# Nanobody mutations against a SnoaL-like domain

The target is a SnoaL-like domain-containing protein from Streptosporangiales, and the sequence here may be one domain of it. Its binding site spans helices, strands and loops, mixing aromatic and aliphatic side chains with charged ones.

Target sequence: MKEHMMSREVAKEPRDLSRLFFERVNAGDVGGVVELFEPDAVSRFPDGTLAVGHDQLRAAFEELVASGVEFSAVDDRPSLVNGDLAMTSRHLPIGDVPVEVARRQADGSWRWVLDWANVLTS

The binder is a 118-residue nanobody, starting from this sequence: QVQLVESGGGLVQPGGSLRLSCVDSRSSSRFYSRNWYRQAPGKERELVAALLPDGSTNYADSVKGRFTISRDNAKNTVYLQMRDLKPEDTAVYYCNLLVSYRGPVEPWGQGTQVTVSS

Here is the predicted structure of the unmutated complex.
Amino acid sequence: MKEHMMSREVAKEPRDLSRLFFERVNAGDVGGVVELFEPDAVSRFPDGTLAVGHDQLRAAFEELVASGVEFSAVDDRPSLVNGDLAMTSRHLPIGDVPVEVARRQADGSWRWVLDWANVLTS
Amino acid sequence: QVQLVESGGGLVQPGGSLRLSCVDSRSSSRFYSRNWYRQAPGKERELVAALLPDGSTNYADSVKGRFTISRDNAKNTVYLQMRDLKPEDTAVYYCNLLVSYRGPVEPWGQGTQVTVSS
């Protein structure tokens, strides 16, 4: 396969991560969703279960894509940025408070490193 | 495209009970909250009850102690048990799945009418 013919957009800013996540889930592109995370990123999903690293993230996002979800909203909430780290949070209408941390990569792109779906649950 | 179908509405006297149902064909519970909203004429849609993916529940203050949200996993059905109904509960009730992970919004269904006659 010619890798250069199939390259994906990278997140040039922290806020691109949510947009790319939505687009890639909607397209069924699980590999592209996983690429938004660092290889050893940690996610805590809404049900409290963890995924550590790309293999576990892939399995979880295969489930999400298989559910038939289609995202229609663009997340444009600003991040709190200091150097190579960015943190995003918001209060969702159902009461959840997600917190996400992204890190700037050597090529200038951004990837998620920590992802806590709802910090109000243990 | 998966579609939510609400049912169980109707006309009831004050103090009565109804149980609303919503068939939810999605199998994954890891990412989804299951919610009931309502919209009275001339008012904005408001959250009534949520069943979070970790099994916890959240209720609007106006319905606490009277309404109960639950899910039957075998039937893929979410319920809203409404007791001690009041005229102010009159509204169209909507079921909704929300991926609480990133906050997306699923399309709304047509809803089910609840009318509490005074």

Residues are numbered sequentially along each chain, not by an antibody scheme. All structures and binding outcomes here are computed rather than measured. Each step is made on the best design so far and compared with it.

## The CDR3 tip, CDR2 and CDR1

Step 1. Predicted affinity after P53->D, S100->I and R102->T: greatly reduced. No reliable pose emerges. In the starting design, binder P53 rests on target P46 and D47, binder S100 hydrogen-bonds to target D96, and binder R102 forms salt bridges with target E100 and D115. Placing an acid near an acid and removing polar partners could each hurt, but the effects cannot be separated.

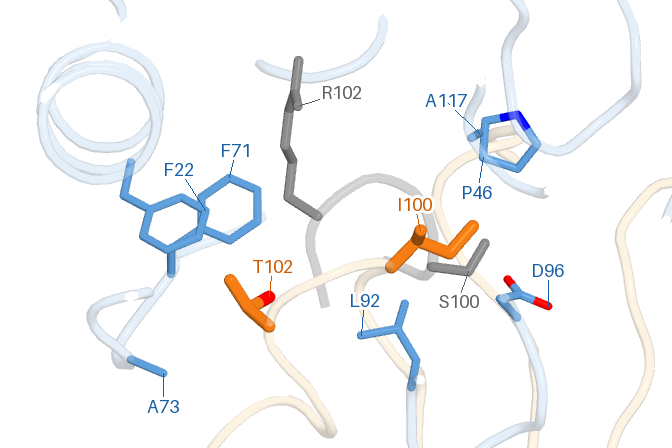
R102->T and S100->I near target F22, F71 and D96, with the variant laid onto the earlier pose (old side chains gray, new ones orange, target blue). The close-ups each come from a single predicted structure, whose polar contacts are dashed; the text counts only contacts that most of the models share.

Step 2 tries R30->Y in CDR1, and the predicted outcome is a loss of affinity. Binder R30 lies against target F45 and D47, shares a backbone hydrogen bond with D47, and forms a salt bridge with target E63. Tyrosine cannot supply that charge pairing, a possible cause, though the variant's pose is too uncertain to confirm it.

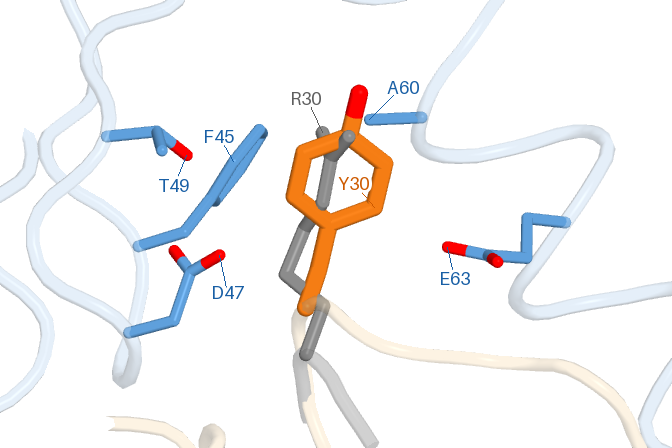
R30->Y with target F45, D47 and E63.

## The flanks of the CDR3 tip

Step 3. L98->F, early in the binder's CDR3, leaves predicted binding about as it is. Both side chains touch target I94. Elsewhere, binder F31 and R102 gain aromatic neighbors while binder Y101 loses some. The larger ring brings no net benefit, and L98 stays.

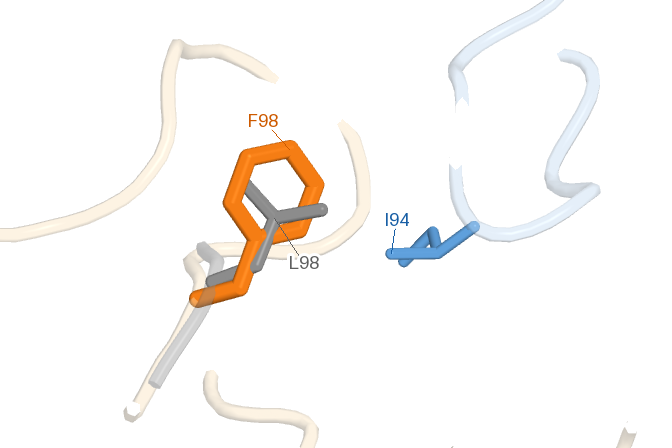
L98->F beside target I94.

Step 4 alters the binder by L98->K, and its modelled grip stays about the same. Lysine also lies against target I94, presumably through its hydrocarbon stem, while a few peripheral contacts shift. The position appears tolerant of both size and charge. The mutation is not kept.

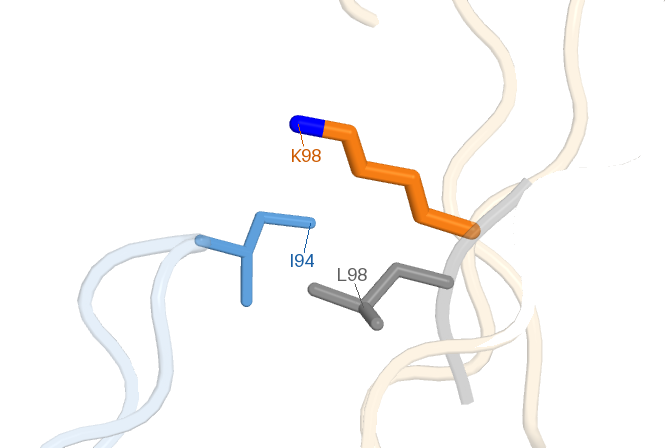
L98->K beside target I94.

Step 5. Next to the best design so far, the variant with R26->T and G103->L is predicted to bind about equally well. In CDR1, threonine gives up the arginine's hydrogen bond to the backbone of target S67. In CDR3, leucine settles against target V74, R90 and L92, where glycine made little contact. The changes may cancel, or both may matter little. Neither is carried forward.

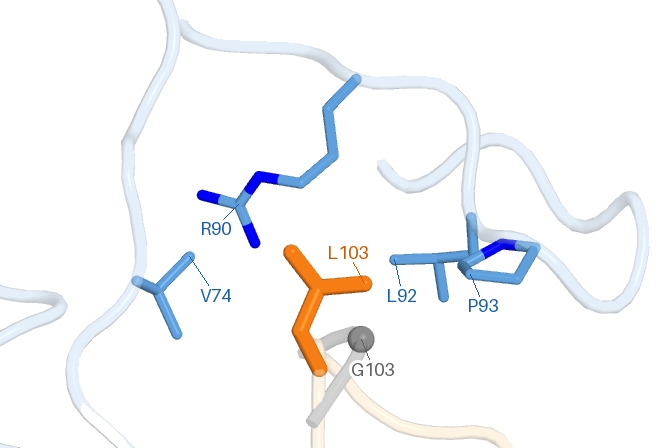
G103->L with target V74, R90 and L92.

## The CDR3 tip and its neighbors in CDR1

Step 6. Carrying R30->Y, S100->I and R102->G, the binder is expected to attach much less firmly. The original side chains pair with acidic target residues: E63, D96, and E100 with D115. None of the replacements is charged, and glycine also adds flexibility. With no dependable pose, these remain possible causes only.

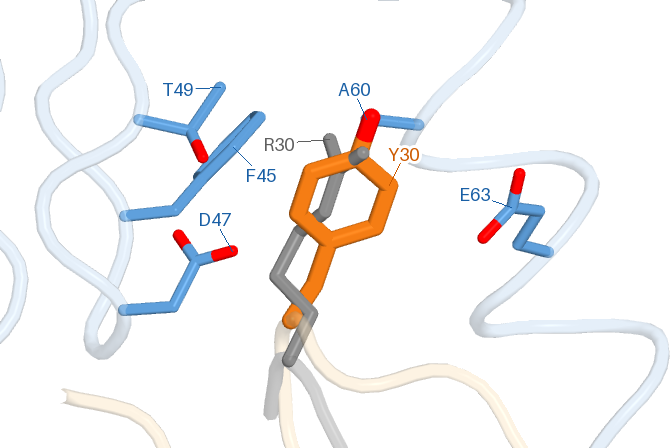
R30->Y with target F45, D47 and E63.

Step 7. Predicted affinity after R102->V: reduced. Binder R102 reaches into a pocket lined by target F21, F22 and W112 and pairs its charge with target E100 and D115. Valine is short and neutral, so it probably can neither fill the pocket nor satisfy the acids. The variant cannot be placed with confidence.

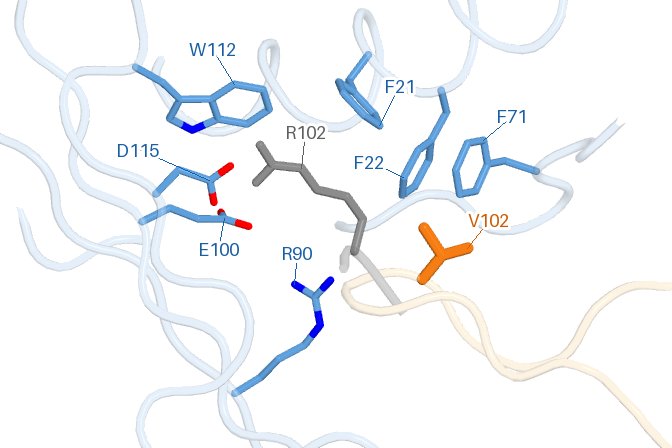
R102->V near target F21, F22, E100, W112 and D115, with the variant laid onto the earlier pose.

Step 8 tries S100->R with P104->V, and the predicted outcome is a gain of affinity. Binder R100 turns the serine's hydrogen bond with target D96 into a salt bridge and lies along target P46 and I94. Binder V104 touches target I94, where proline touched F71. Binder V105 picks up target V69, while binder R26 loses its hydrogen bond to target S67. Charge pairing and added nonpolar contact plausibly help, though neither mutation is tested alone. Both are carried forward.

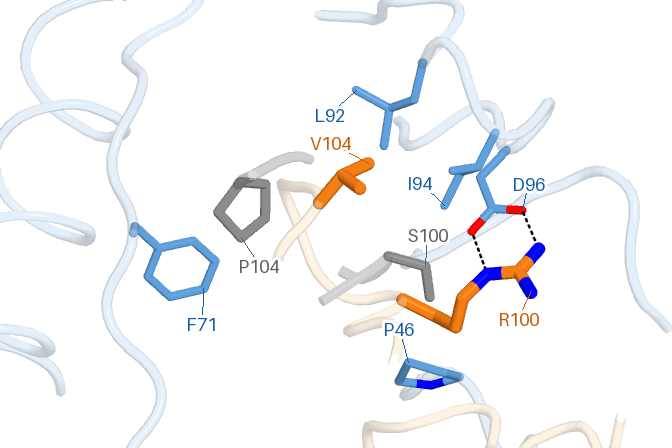
S100->R and P104->V with target P46, F71, I94 and D96.

Step 9. Together, F31->E and R102->K weaken predicted binding. Binder F31 sits in a nonpolar patch made of target F45, P46, A60 and L64, where glutamate finds no lasting contact. Binder K102 keeps the arginine's salt bridges and aromatic neighbors, while binder R30 loses its bridge to target E63. The vacated patch is a likely cause, but lysine may contribute too.

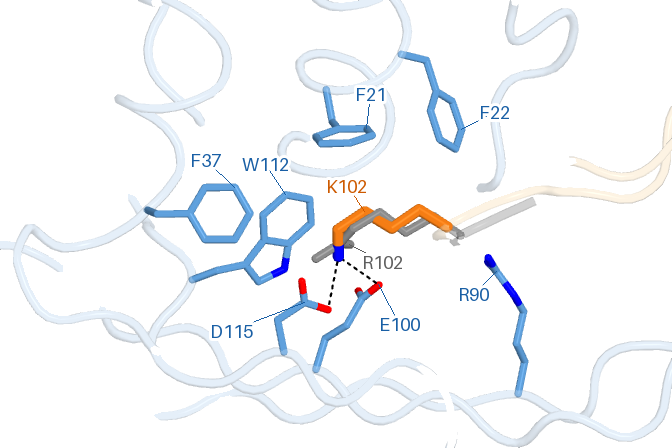
R102->K with target F21, F22, E100, W112 and D115.

Step 10 alters the binder by R26->G and R102->Y, and its modelled grip is greatly loosened. Binder residue 26 only grazes the target around S67, before and after. Binder Y102 occupies the pocket and hydrogen-bonds to target D115, but the salt bridges are gone. This suggests that filling the pocket cannot replace the charge, although the glycine may have its own cost.

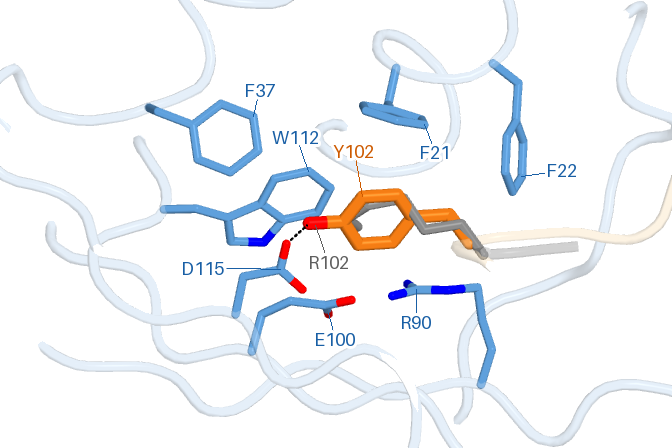
R102->Y with target F21, F22, E100, W112 and D115.

Step 11. Next to the best design so far, the variant with R26->E, R30->V and Y101->T is predicted to bind worse. Binder Y101 fits among target F21, F45, P46, F61 and A117 and hydrogen-bonds to target D115. Threonine loses that bond and reaches only target F21 and F71. Binder V30 keeps the backbone bond to target D47 but forfeits the salt bridge with E63, and binder E26 rests on target S67. Either the lost ring or the lost charge could explain the decline.

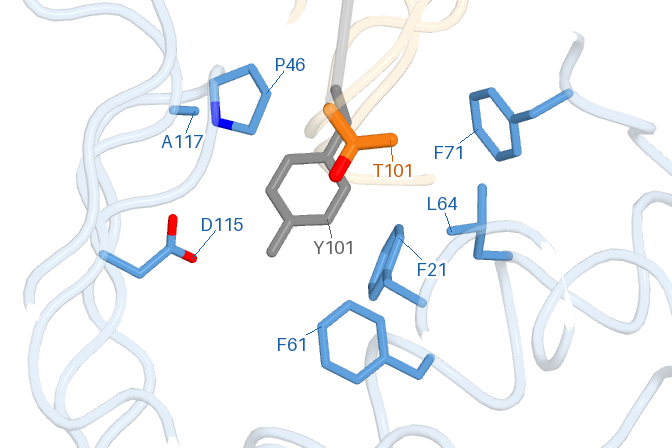
Y101->T with target F21, P46, F61, F71 and D115.

Step 12. Carrying R102->Y alone, the binder is expected to attach less firmly. This time the tyrosine touches only target F71, and binder V104 and V105 lose their contacts with target I94 and V69. The ring's placement differs from step 10, but both models lack the salt bridges, supporting the inference that the pocket favors a positive charge.

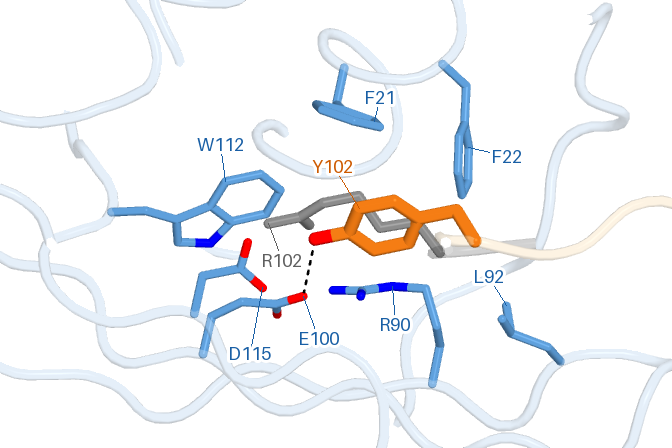
R102->Y with target F21, F22, R90, E100, W112 and D115.

Step 13. Predicted affinity after Y101->A and G103->A: greatly reduced. Binder A101 touches only target F71, giving up the tyrosine's nonpolar surroundings and its bond to target D115. Binder A103 makes no stable contact, where glycine made little. Since leucine at 103 was tolerated in step 5, the missing ring is the likelier cause, though it is not isolated.

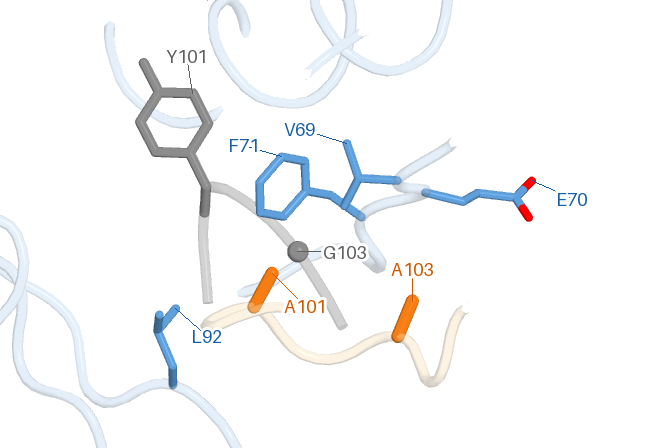
Y101->A and G103->A near target V69, F71 and L92, with the old binder laid onto the new pose.

## The rim around target V69 and F71

Step 14 tries Y32->F in CDR1, and the predicted outcome is essentially no change in affinity. Without the hydroxyl, the binder loses a hydrogen bond to target S67, but the ring still touches S67 and adds target V69. The bond seems dispensable or offset by the new packing. The mutation is not kept at this step.

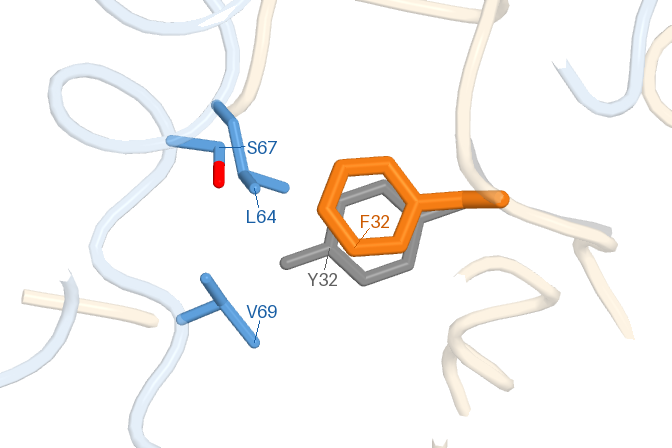
Y32->F with target L64, S67 and V69.

Step 15. V99->L in the binder's CDR3 strengthens predicted binding. Valine touches target V69, whereas leucine meets the ring of target F71. The extra carbon and longer reach probably give a closer nonpolar fit. This single mutation is carried forward.

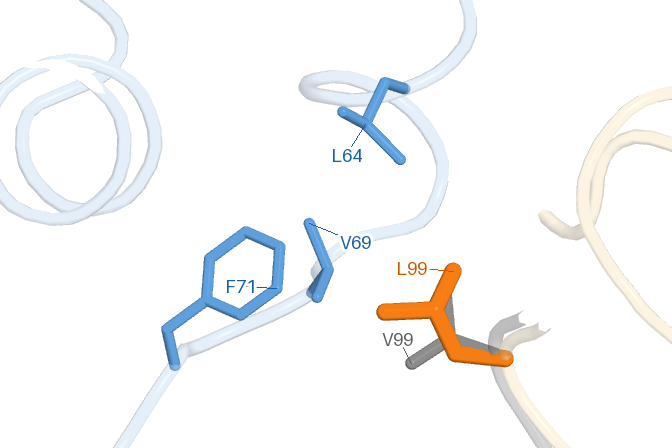
V99->L with target L64, V69 and F71.

Step 16 alters the binder by Y32->F, L52->T and V105->A, and its modelled grip is tightened. Binder F32 leaves target S67 for V69 and F71, and binder A105 moves from target V69 to F71. Binder residue 52, in CDR2, makes no lasting target contact in either form.

Nearby, binder V2, L99 and R102 gain target V69, F22 and P98, respectively. Some contacts go, including the backbone bond between binder R30 and target D47. Repacking around target F71 may explain the gain, but no single mutation can be credited, and Y32->F alone was neutral before L99 was present. All three are carried forward.

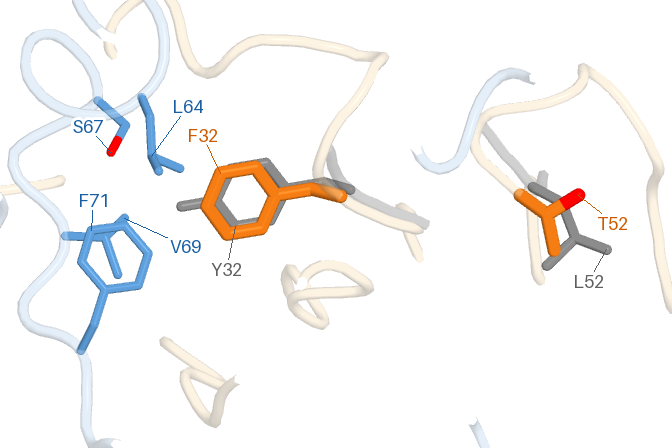
Y32->F and L52->T, shown with target S67, V69 and F71.

## The patch around target F45 and P46

Step 17. Next to the best design so far, the F31->L variant is predicted to bind worse. Leucine keeps target F45, P46 and L64 but no longer reaches A60. Binder R30 trades its salt bridge with target E63 for a hydrogen bond to T49, and binder F32 loses target V69. Being nonpolar seems insufficient here, and the larger, flat ring may also steady its CDR1 neighbors.

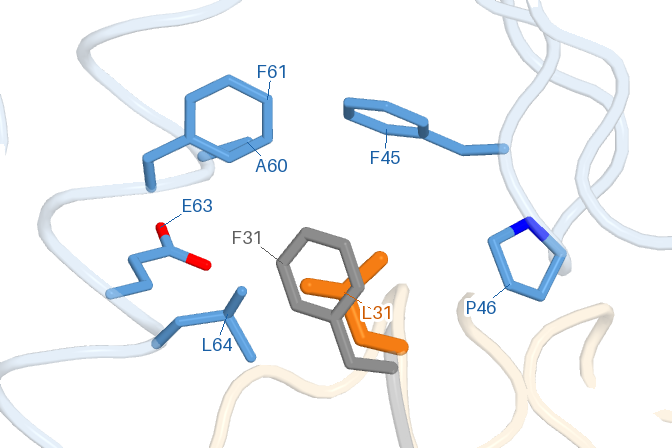
F31->L with target F45, P46, A60 and L64.

Step 18. Carrying Y101->H, the binder is expected to attach much less firmly. Histidine still touches target F21, P46 and F61, but loses F45, A117 and the hydrogen bond to D115. Binder F32, L99 and R102 each lose a contact too. Like threonine and alanine, this smaller side chain apparently cannot both fill the space and reach the aspartate.

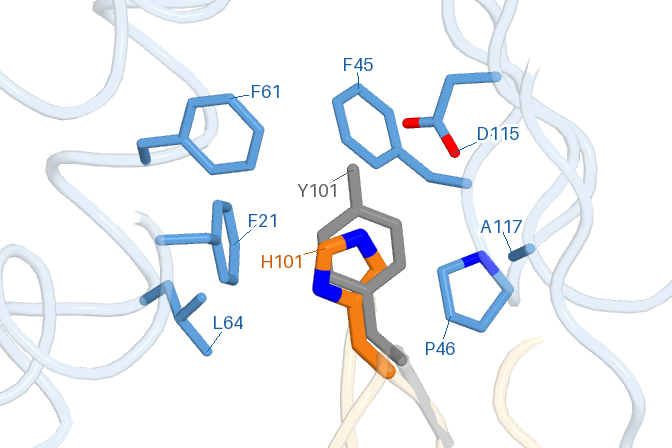
Y101->H with target F21, F45, P46, F61 and D115.

## What the target asks of a binder

The best design overall comes from step 16 and carries Y32->F, L52->T, V99->L, S100->R, P104->V and V105->A. It is predicted to bind far better than the start, with a confidently modelled interface.

Final sequence: QVQLVESGGGLVQPGGSLRLSCVDSRSSSRFFSRNWYRQAPGKERELVAALTPDGSTNYADSVKGRFTISRDNAKNTVYLQMRDLKPEDTAVYYCNLLLRYRGVAEPWGQGTQVTVSS

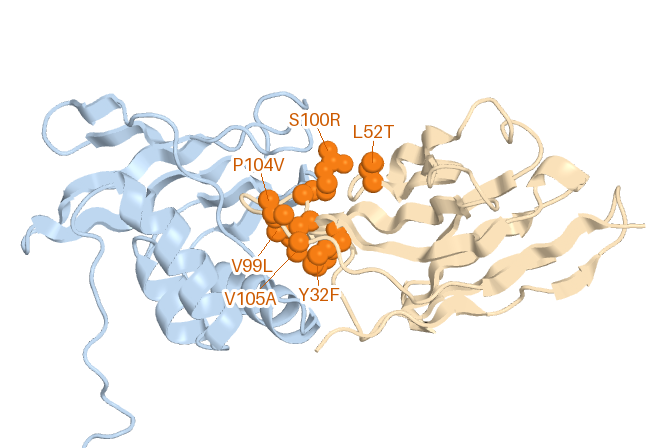
The final complex, with the target pale blue, the binder pale orange and side chains that differ from the start as orange spheres.

The predictions favor a CDR3 tip that combines bulk with polar groups aimed at the target's acids. Binder position 101 suits tyrosine, with its ring among target F21, F45 and F61 and its hydroxyl at D115. Position 102 suits arginine, which passes target F21, F22 and W112 to pair with E100 and D115, despite the like charge of nearby R90. Arginine at binder 100, facing target D96, is favored together with valine at 104.

In CDR1, the predictions favor arginine at 30 for target E63 and phenylalanine at 31 for the nonpolar patch beside it. Around target F71 they favor nonpolar packing, most clearly from binder L99, with F32 and A105 supported only as part of a combination. Binder position 98 tolerates varied side chains, and extra bulk at 103 shows no clear benefit.

The changes to avoid, by these predictions, are shrinking binder F31 or Y101 and removing the positive charge from binder R30 or R102.